The bacterial toxin RelE poses a problem of mixed chemistry: its surface sets nonpolar side chains among acidic and basic ones. A binder has to cover the greasy patches without burying a charge that has no partner.

Target sequence: MFAIEFTPEAKDDLGWFKKNERKLILDGIEANLRYEPTVITANRKQLRPNRTAKWELRIDRYRVFYDVTSVVQIVSIEAVGLKLRNKLYFRGKERQL

Starting 63-residue minibinder: EISFGLLFLRVAKERGTDYPYFPADPKSKEIFEEVKKIIKESGEKDPKLLSDLRFFEDIYKDQ

Predicted starting complex, target first:
Amino acid sequence: MFAIEFTPEAKDDLGWFKKNERKLILDGIEANLRYEPTVITANRKQLRPNRTAKWELRIDRYRVFYDVTSVVQIVSIEAVGLKLRNKLYFRGKERQL
Amino acid sequence: EISFGLLFLRVAKERGTDYPYFPADPKSKEIFEEVKKIIKESGEKDPKLLSDLRFFEDIYKDQ
């Protein structure tokens, strides 16, 4: 079972969402990243090298970017974005990884 | 060094549970309150731990 940590950037990203959206995202993180967070599924994928994270979790239209330190069993949530019309936004600003 | 997440899991395991950080289950709030007490009684002033404490406290207030 993995511990889940949030970076300052991820906390700021989550604060930008409405309370019901934040709950949906946090519930999805809990349901999908506690066990086997580096196993590829329909909702978890490994990203090409980038400056944000090595892994992506998909929750509805939201995207959770995370890294995993397996030796200490920690998932680090690095950023949380919104996928809209095939574009990725962080706090209302479009960004490509 | 102690992280909020690892402390939470340690307290959860001592209570015989694998409970989530988030309020899908009322016991997670009880574990959070115990973790908060441990941090306060330890005198720990690590800004990251205190920031995590405020973040989760805000989440649990919404429930």

All structures and binding effects here were computed, and only experiments could confirm them. Each mutant was compared with the reference, the best design up to that point. Edits always refer to the binder.

## Mutant 1: P20A/K48Y/F55A/I59F

Loop residue P20 lay against target E30. In helix 3, K48 grazed target E5, F6 and K11, F55 covered F6, K11 and L14, and I59 met L26. The mutant was predicted to impair binding and was dropped. It had no reliable pose; losing the F55 ring was one plausible cause among several.

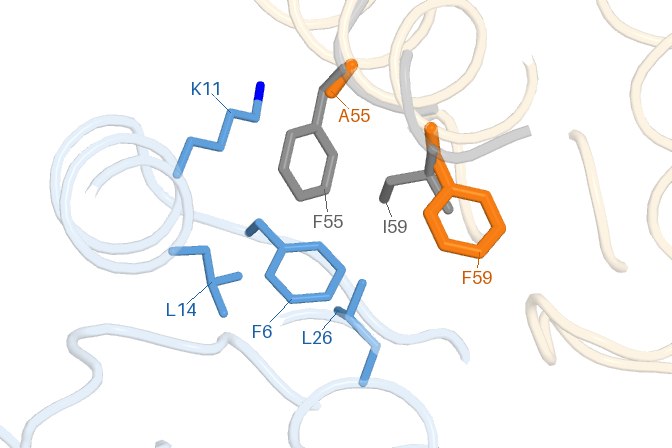
F55A and I59F overlaid on the earlier pose near target F6, K11, L14 and L26, with old side chains gray, new ones orange and target residues blue. Throughout, dashed lines are the polar contacts of just the one model drawn; only those that persist from model to model count as bonds in the text.

## Mutant 2: L6Q/A12S/P23I/S51D

L6 rested on target A3, S51 hydrogen-bonded to target K11, and A12 and P23 lacked steady contacts. Computed to be favorable, this set became the reference. D51 formed a salt bridge with K11, Q6 and I23 touched the target lightly, and the backbones of Y19 and F22 gained hydrogen bonds to target R34 and E30. Charge pairing may have helped, though no edit was isolated.

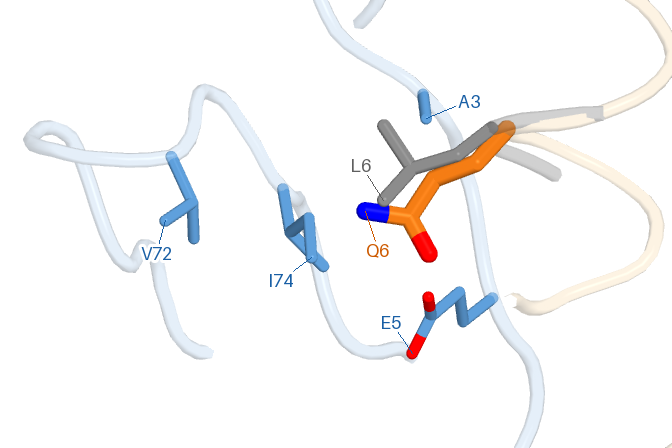
L6Q beside target A3, E5, V72 and I74.

## Mutant 3: S3K/Q6R

S3 hydrogen-bonded to target E5, while Q6 brushed target A3, E5 and I74. The pair was predicted to destabilize the complex severely and was discarded. No dependable pose emerged. Despite the nearby acid, long cationic side chains may have fitted poorly against this strand.

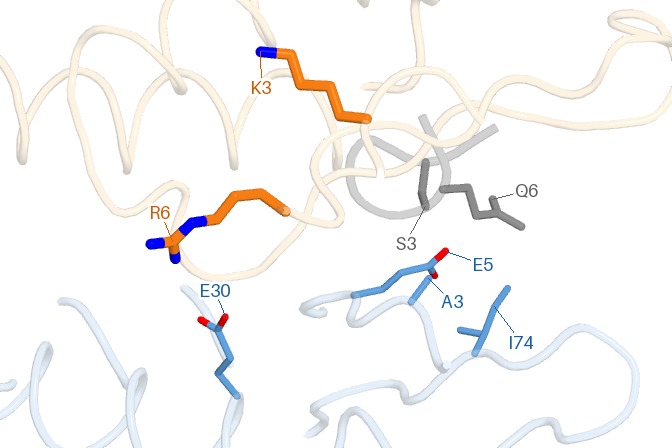
S3K and Q6R overlaid on the earlier pose near target A3, E5 and I74.

## Mutant 4: Q6E

This edit kept the shape of Q6, which skimmed target A3, E5 and I74, but added a charge. Affinity was expected to fall sharply, so glutamine stayed. The pose was uncertain, but a carboxylate would probably repel E5 and sit badly beside nonpolar residues.

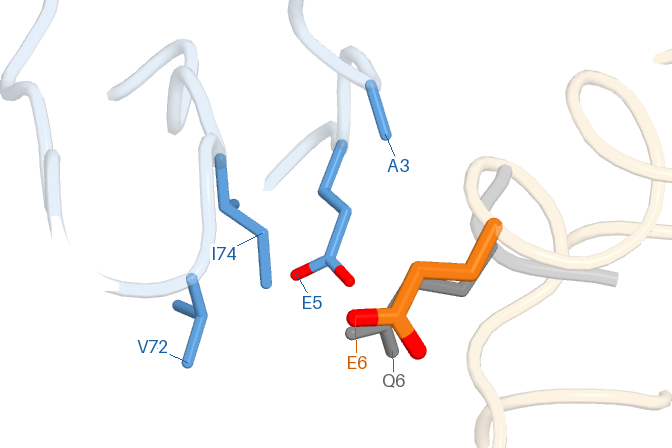
Q6E near target A3, E5 and I74.

## Mutant 5: F22T/F55Q

F22 lay on target F6, L26 and E30, and F55 on F6, K11 and L14. Replacing both was computed to be highly unfavorable, and the reference stood. The binder could not be placed reliably, perhaps because smaller polar groups no longer covered the nonpolar patch.

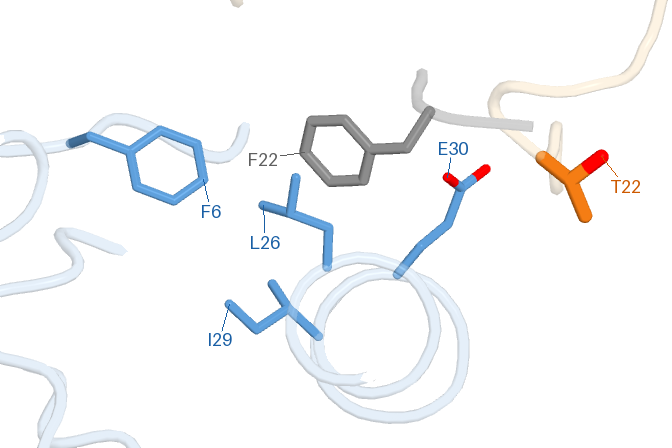
F22T overlaid on the earlier pose near target F6, L26 and E30.

## Mutant 6: D18Y/I23E/D62Q

D18 touched target M1, paired with R34 and hydrogen-bonded to Y35. I23 grazed target D27 and E30, and D62 contacted target K19 and paired with R22. Predicted binding was greatly impaired, and nothing was kept. No clear pose remained. Removing two salt-bridging acids and placing a glutamate near target acids could each have contributed.

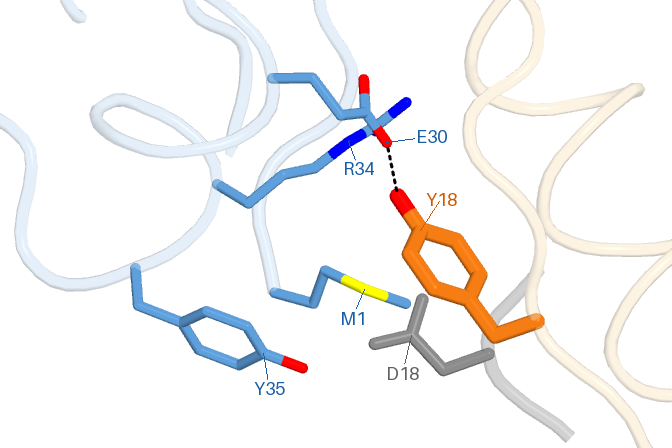
D18Y beside target M1, R34 and Y35.

## Mutant 7: D51P

D51, in helix 3, formed a salt bridge with target K11. Proline was predicted to destabilize the complex strongly and was rejected. It gave no trustworthy pose. Lacking both a polar side chain and a backbone NH, it probably lost K11 and may have strained the helix.

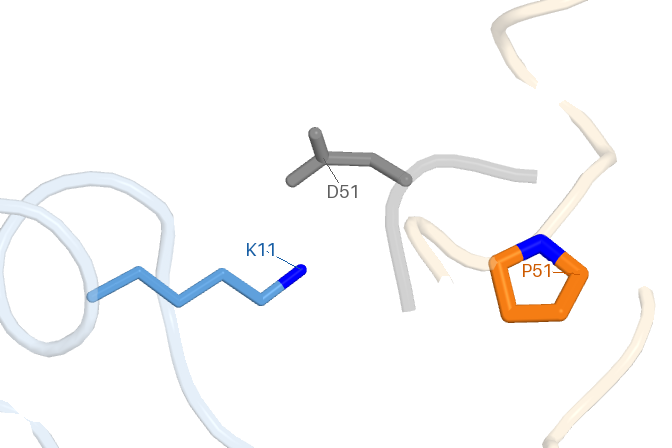
D51P overlaid on the earlier pose near target K11.

## Mutant 8: D18W/Y19W/F56Y

D18 contacted target M1, R34 and Y35, the Y19 backbone bonded to R34, and F56 rested on target F6. The mutant was expected to reduce affinity greatly and was set aside. Its placement was unresolved; adjacent tryptophans may have crowded the loop, or the new hydroxyl may have lacked a partner.

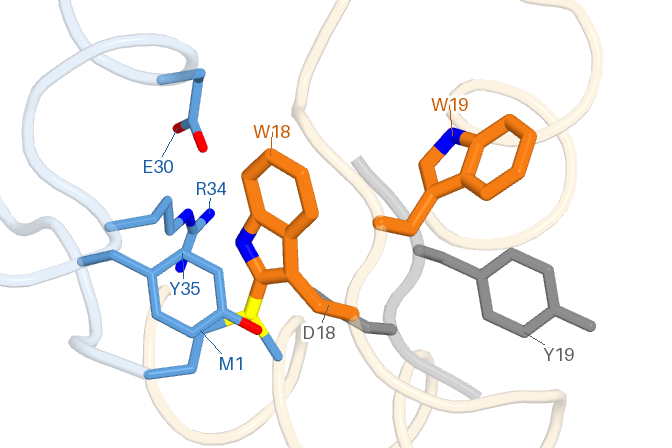
D18W and Y19W near target M1, R34 and Y35.

## Mutant 9: R10K/Y21F

R10 had no steady target contact, while Y21 lay against target I4 and R34 and bonded to E30 through its backbone. These conservative edits were computed to be unfavorable and were not kept. The pose became unreliable, which the earlier contacts did not explain.

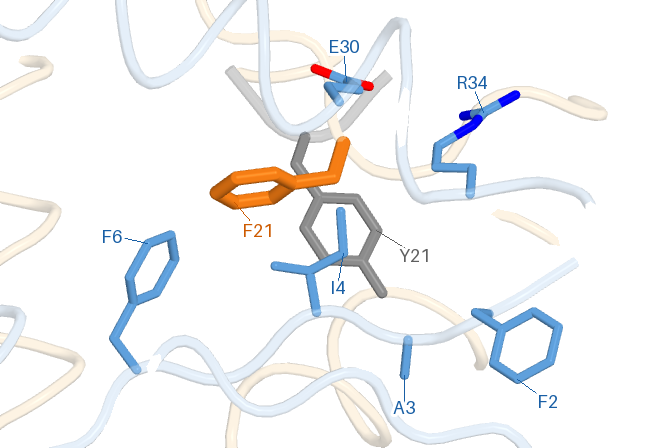
Y21F near target I4, E30 and R34.

## Mutant 10: D18K/S28H

D18 still engaged target M1, R34 and Y35, whereas S28, in helix 2, had no steady contact. The pair was predicted to improve binding and became the reference. Neither new residue held onto the target, but the pose shifted. F22 left target F6 and gained D27 and A31, I23 reached target K23, Y21 left I4, and Y19 lost its backbone bond to R34. The D18 salt bridge was evidently dispensable, and the benefit may have come from repacking.

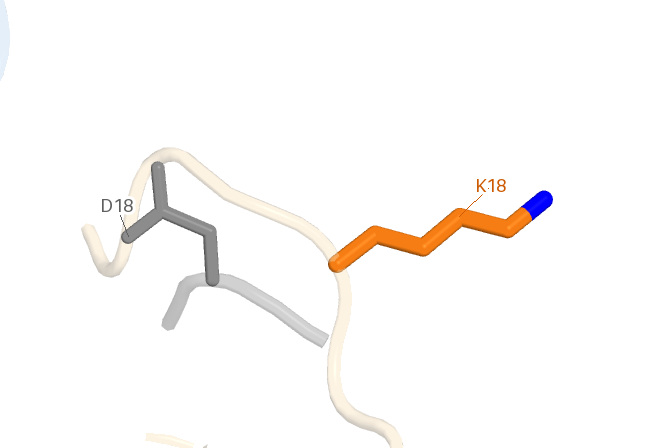
D18K with the old binder overlaid on the new pose, where no target residue is near enough to draw.

## Mutant 11: S3T/Y19L/Y21M

S3 hydrogen-bonded to target E5, Y19 lay on target M1 and R34, and Y21 only brushed target E30. Together the edits were expected to enhance affinity greatly, and all were carried forward. T3 nestled against E5, L19 kept M1 and R34, M21 grazed D27 and E30, and F22 lost A31. Slimmer side chains might have eased the loop's fit, but these modest changes hardly explained so large a gain.

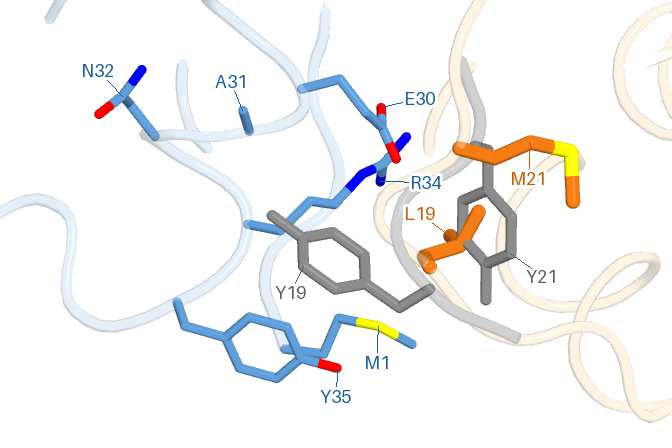
Y19L and Y21M near target M1, E30 and R34.

## Mutant 12: P20I/I59L

P20 sat against target E30 and A31, and I59 against target R22 and L26. The computed effect was very unfavorable, leaving the reference unchanged. I20 reached target I4, E30 and R34, but L59 lost L26, D58 lost its salt bridge with R22, and K48 its bond to the target F6 backbone. New loop contacts apparently could not offset a loosened helix 3.

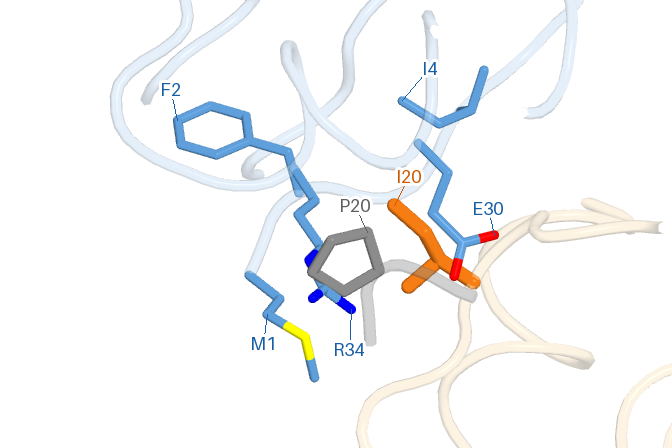
P20I near target I4, E30 and R34, with the old binder overlaid on the new pose.

## Mutant 13: F56W

F56, in helix 3, rested on target F6. Tryptophan was predicted to stabilize the complex and entered the reference. W56 lay on target L26 instead, and F22 regained target A31. The larger ring probably filled this nonpolar region better.

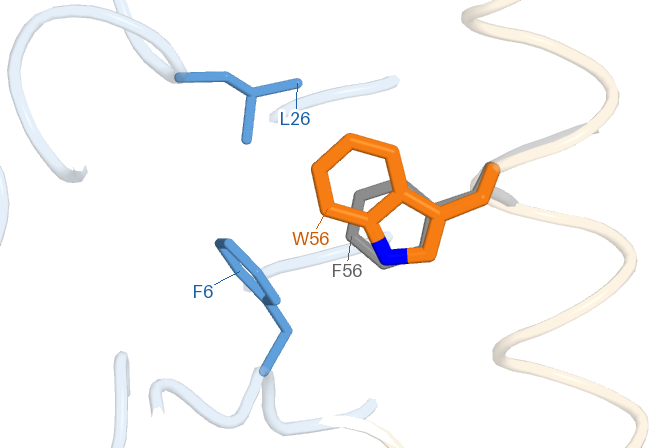
F56W beside target F6 and L26.

## Mutant 14: L9Q

L9, in helix 1, covered target M1 and A3. A steep loss of affinity was expected, so leucine stayed. Q9 still touched M1 and hydrogen-bonded to its backbone, but lost A3, while L19 let go of target M1, R34 and Y35. One hydrogen bond seemed a poor trade for a nonpolar cluster.

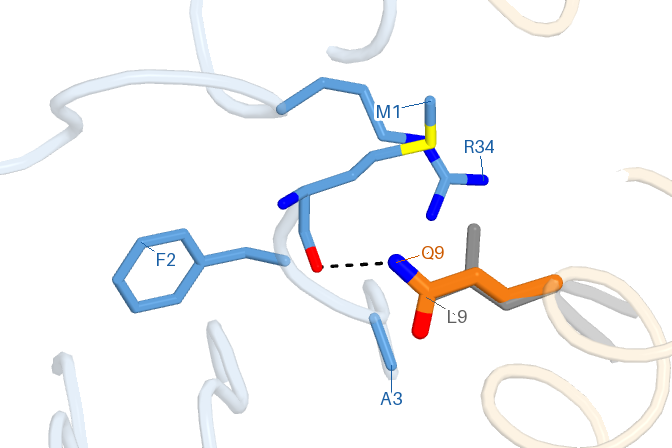
L9Q near target M1, A3 and R34.

## Mutant 15: F22M

Loop residue F22 lay against target D27 and A31. Methionine was predicted to leave binding about the same and was not adopted. M22 kept D27 but lost A31, and binder K48 was no longer close to the like-charged target K11. In this pose, a ring appeared unnecessary here.

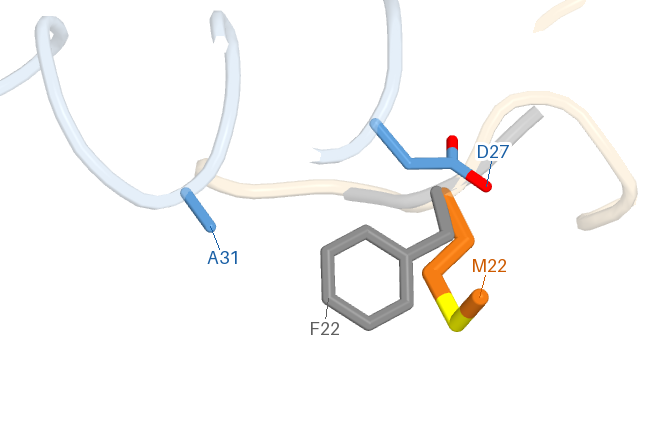
F22M beside target D27 and A31.

## Mutant 16: K13I

K13, in helix 1, made no steady target contact. The edit was predicted to impair binding markedly and was dropped. I13 reached target M1, but L19 traded its backbone bond to target Y35 for side-chain contact, and D58 and I59 both lost target R22. The added contact may have tilted helix 3 away.

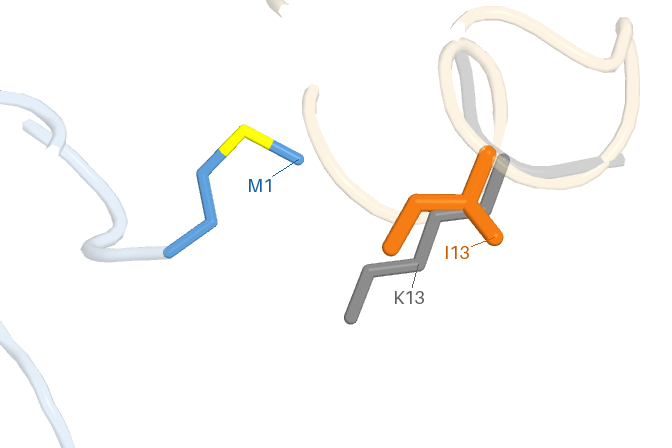
K13I beside target M1.

## What RelE wants from a binder

The best design was mutant 13, with far better predicted binding than the start and a confidently modelled interface: EITFGQLFLRVSKERGTKLPMFIADPKHKEIFEEVKKIIKESGEKDPKLLDDLRFWEDIYKDQ

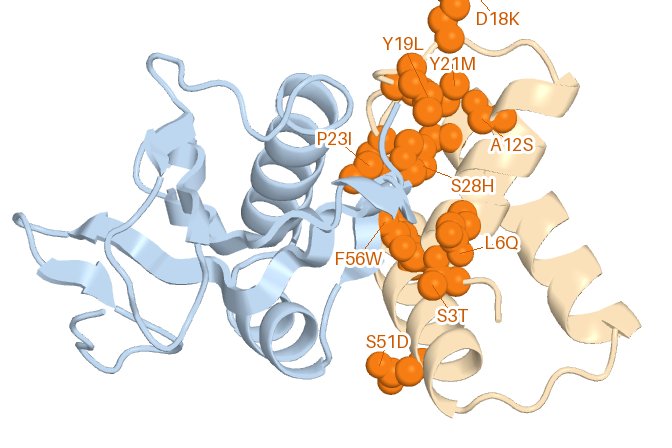
The final complex, with the target pale blue, the binder pale orange and side chains changed from the start as orange spheres.

The predictions favored two nonpolar clusters: binder L9 and L19 around target M1, and binder F55, W56 and I59 around target L26. Single edits supported leucine at 9 and tryptophan at 56. Binder acids met the target's bases, with D51 and D52 at K11, D58 at R22 and D62 at K19. A small hydroxyl side chain at binder position 3 suited target E5, and binder loop residues 19 to 23 combined nonpolar side chains with backbone hydrogen bonds, accepting phenylalanine or methionine at 22.

The computed results argued against an acid at binder position 6, glutamine at 9, isoleucine at 13 and proline at 51. They also cautioned against adding contacts at the expense of helix 3's hold on target R22 and L26.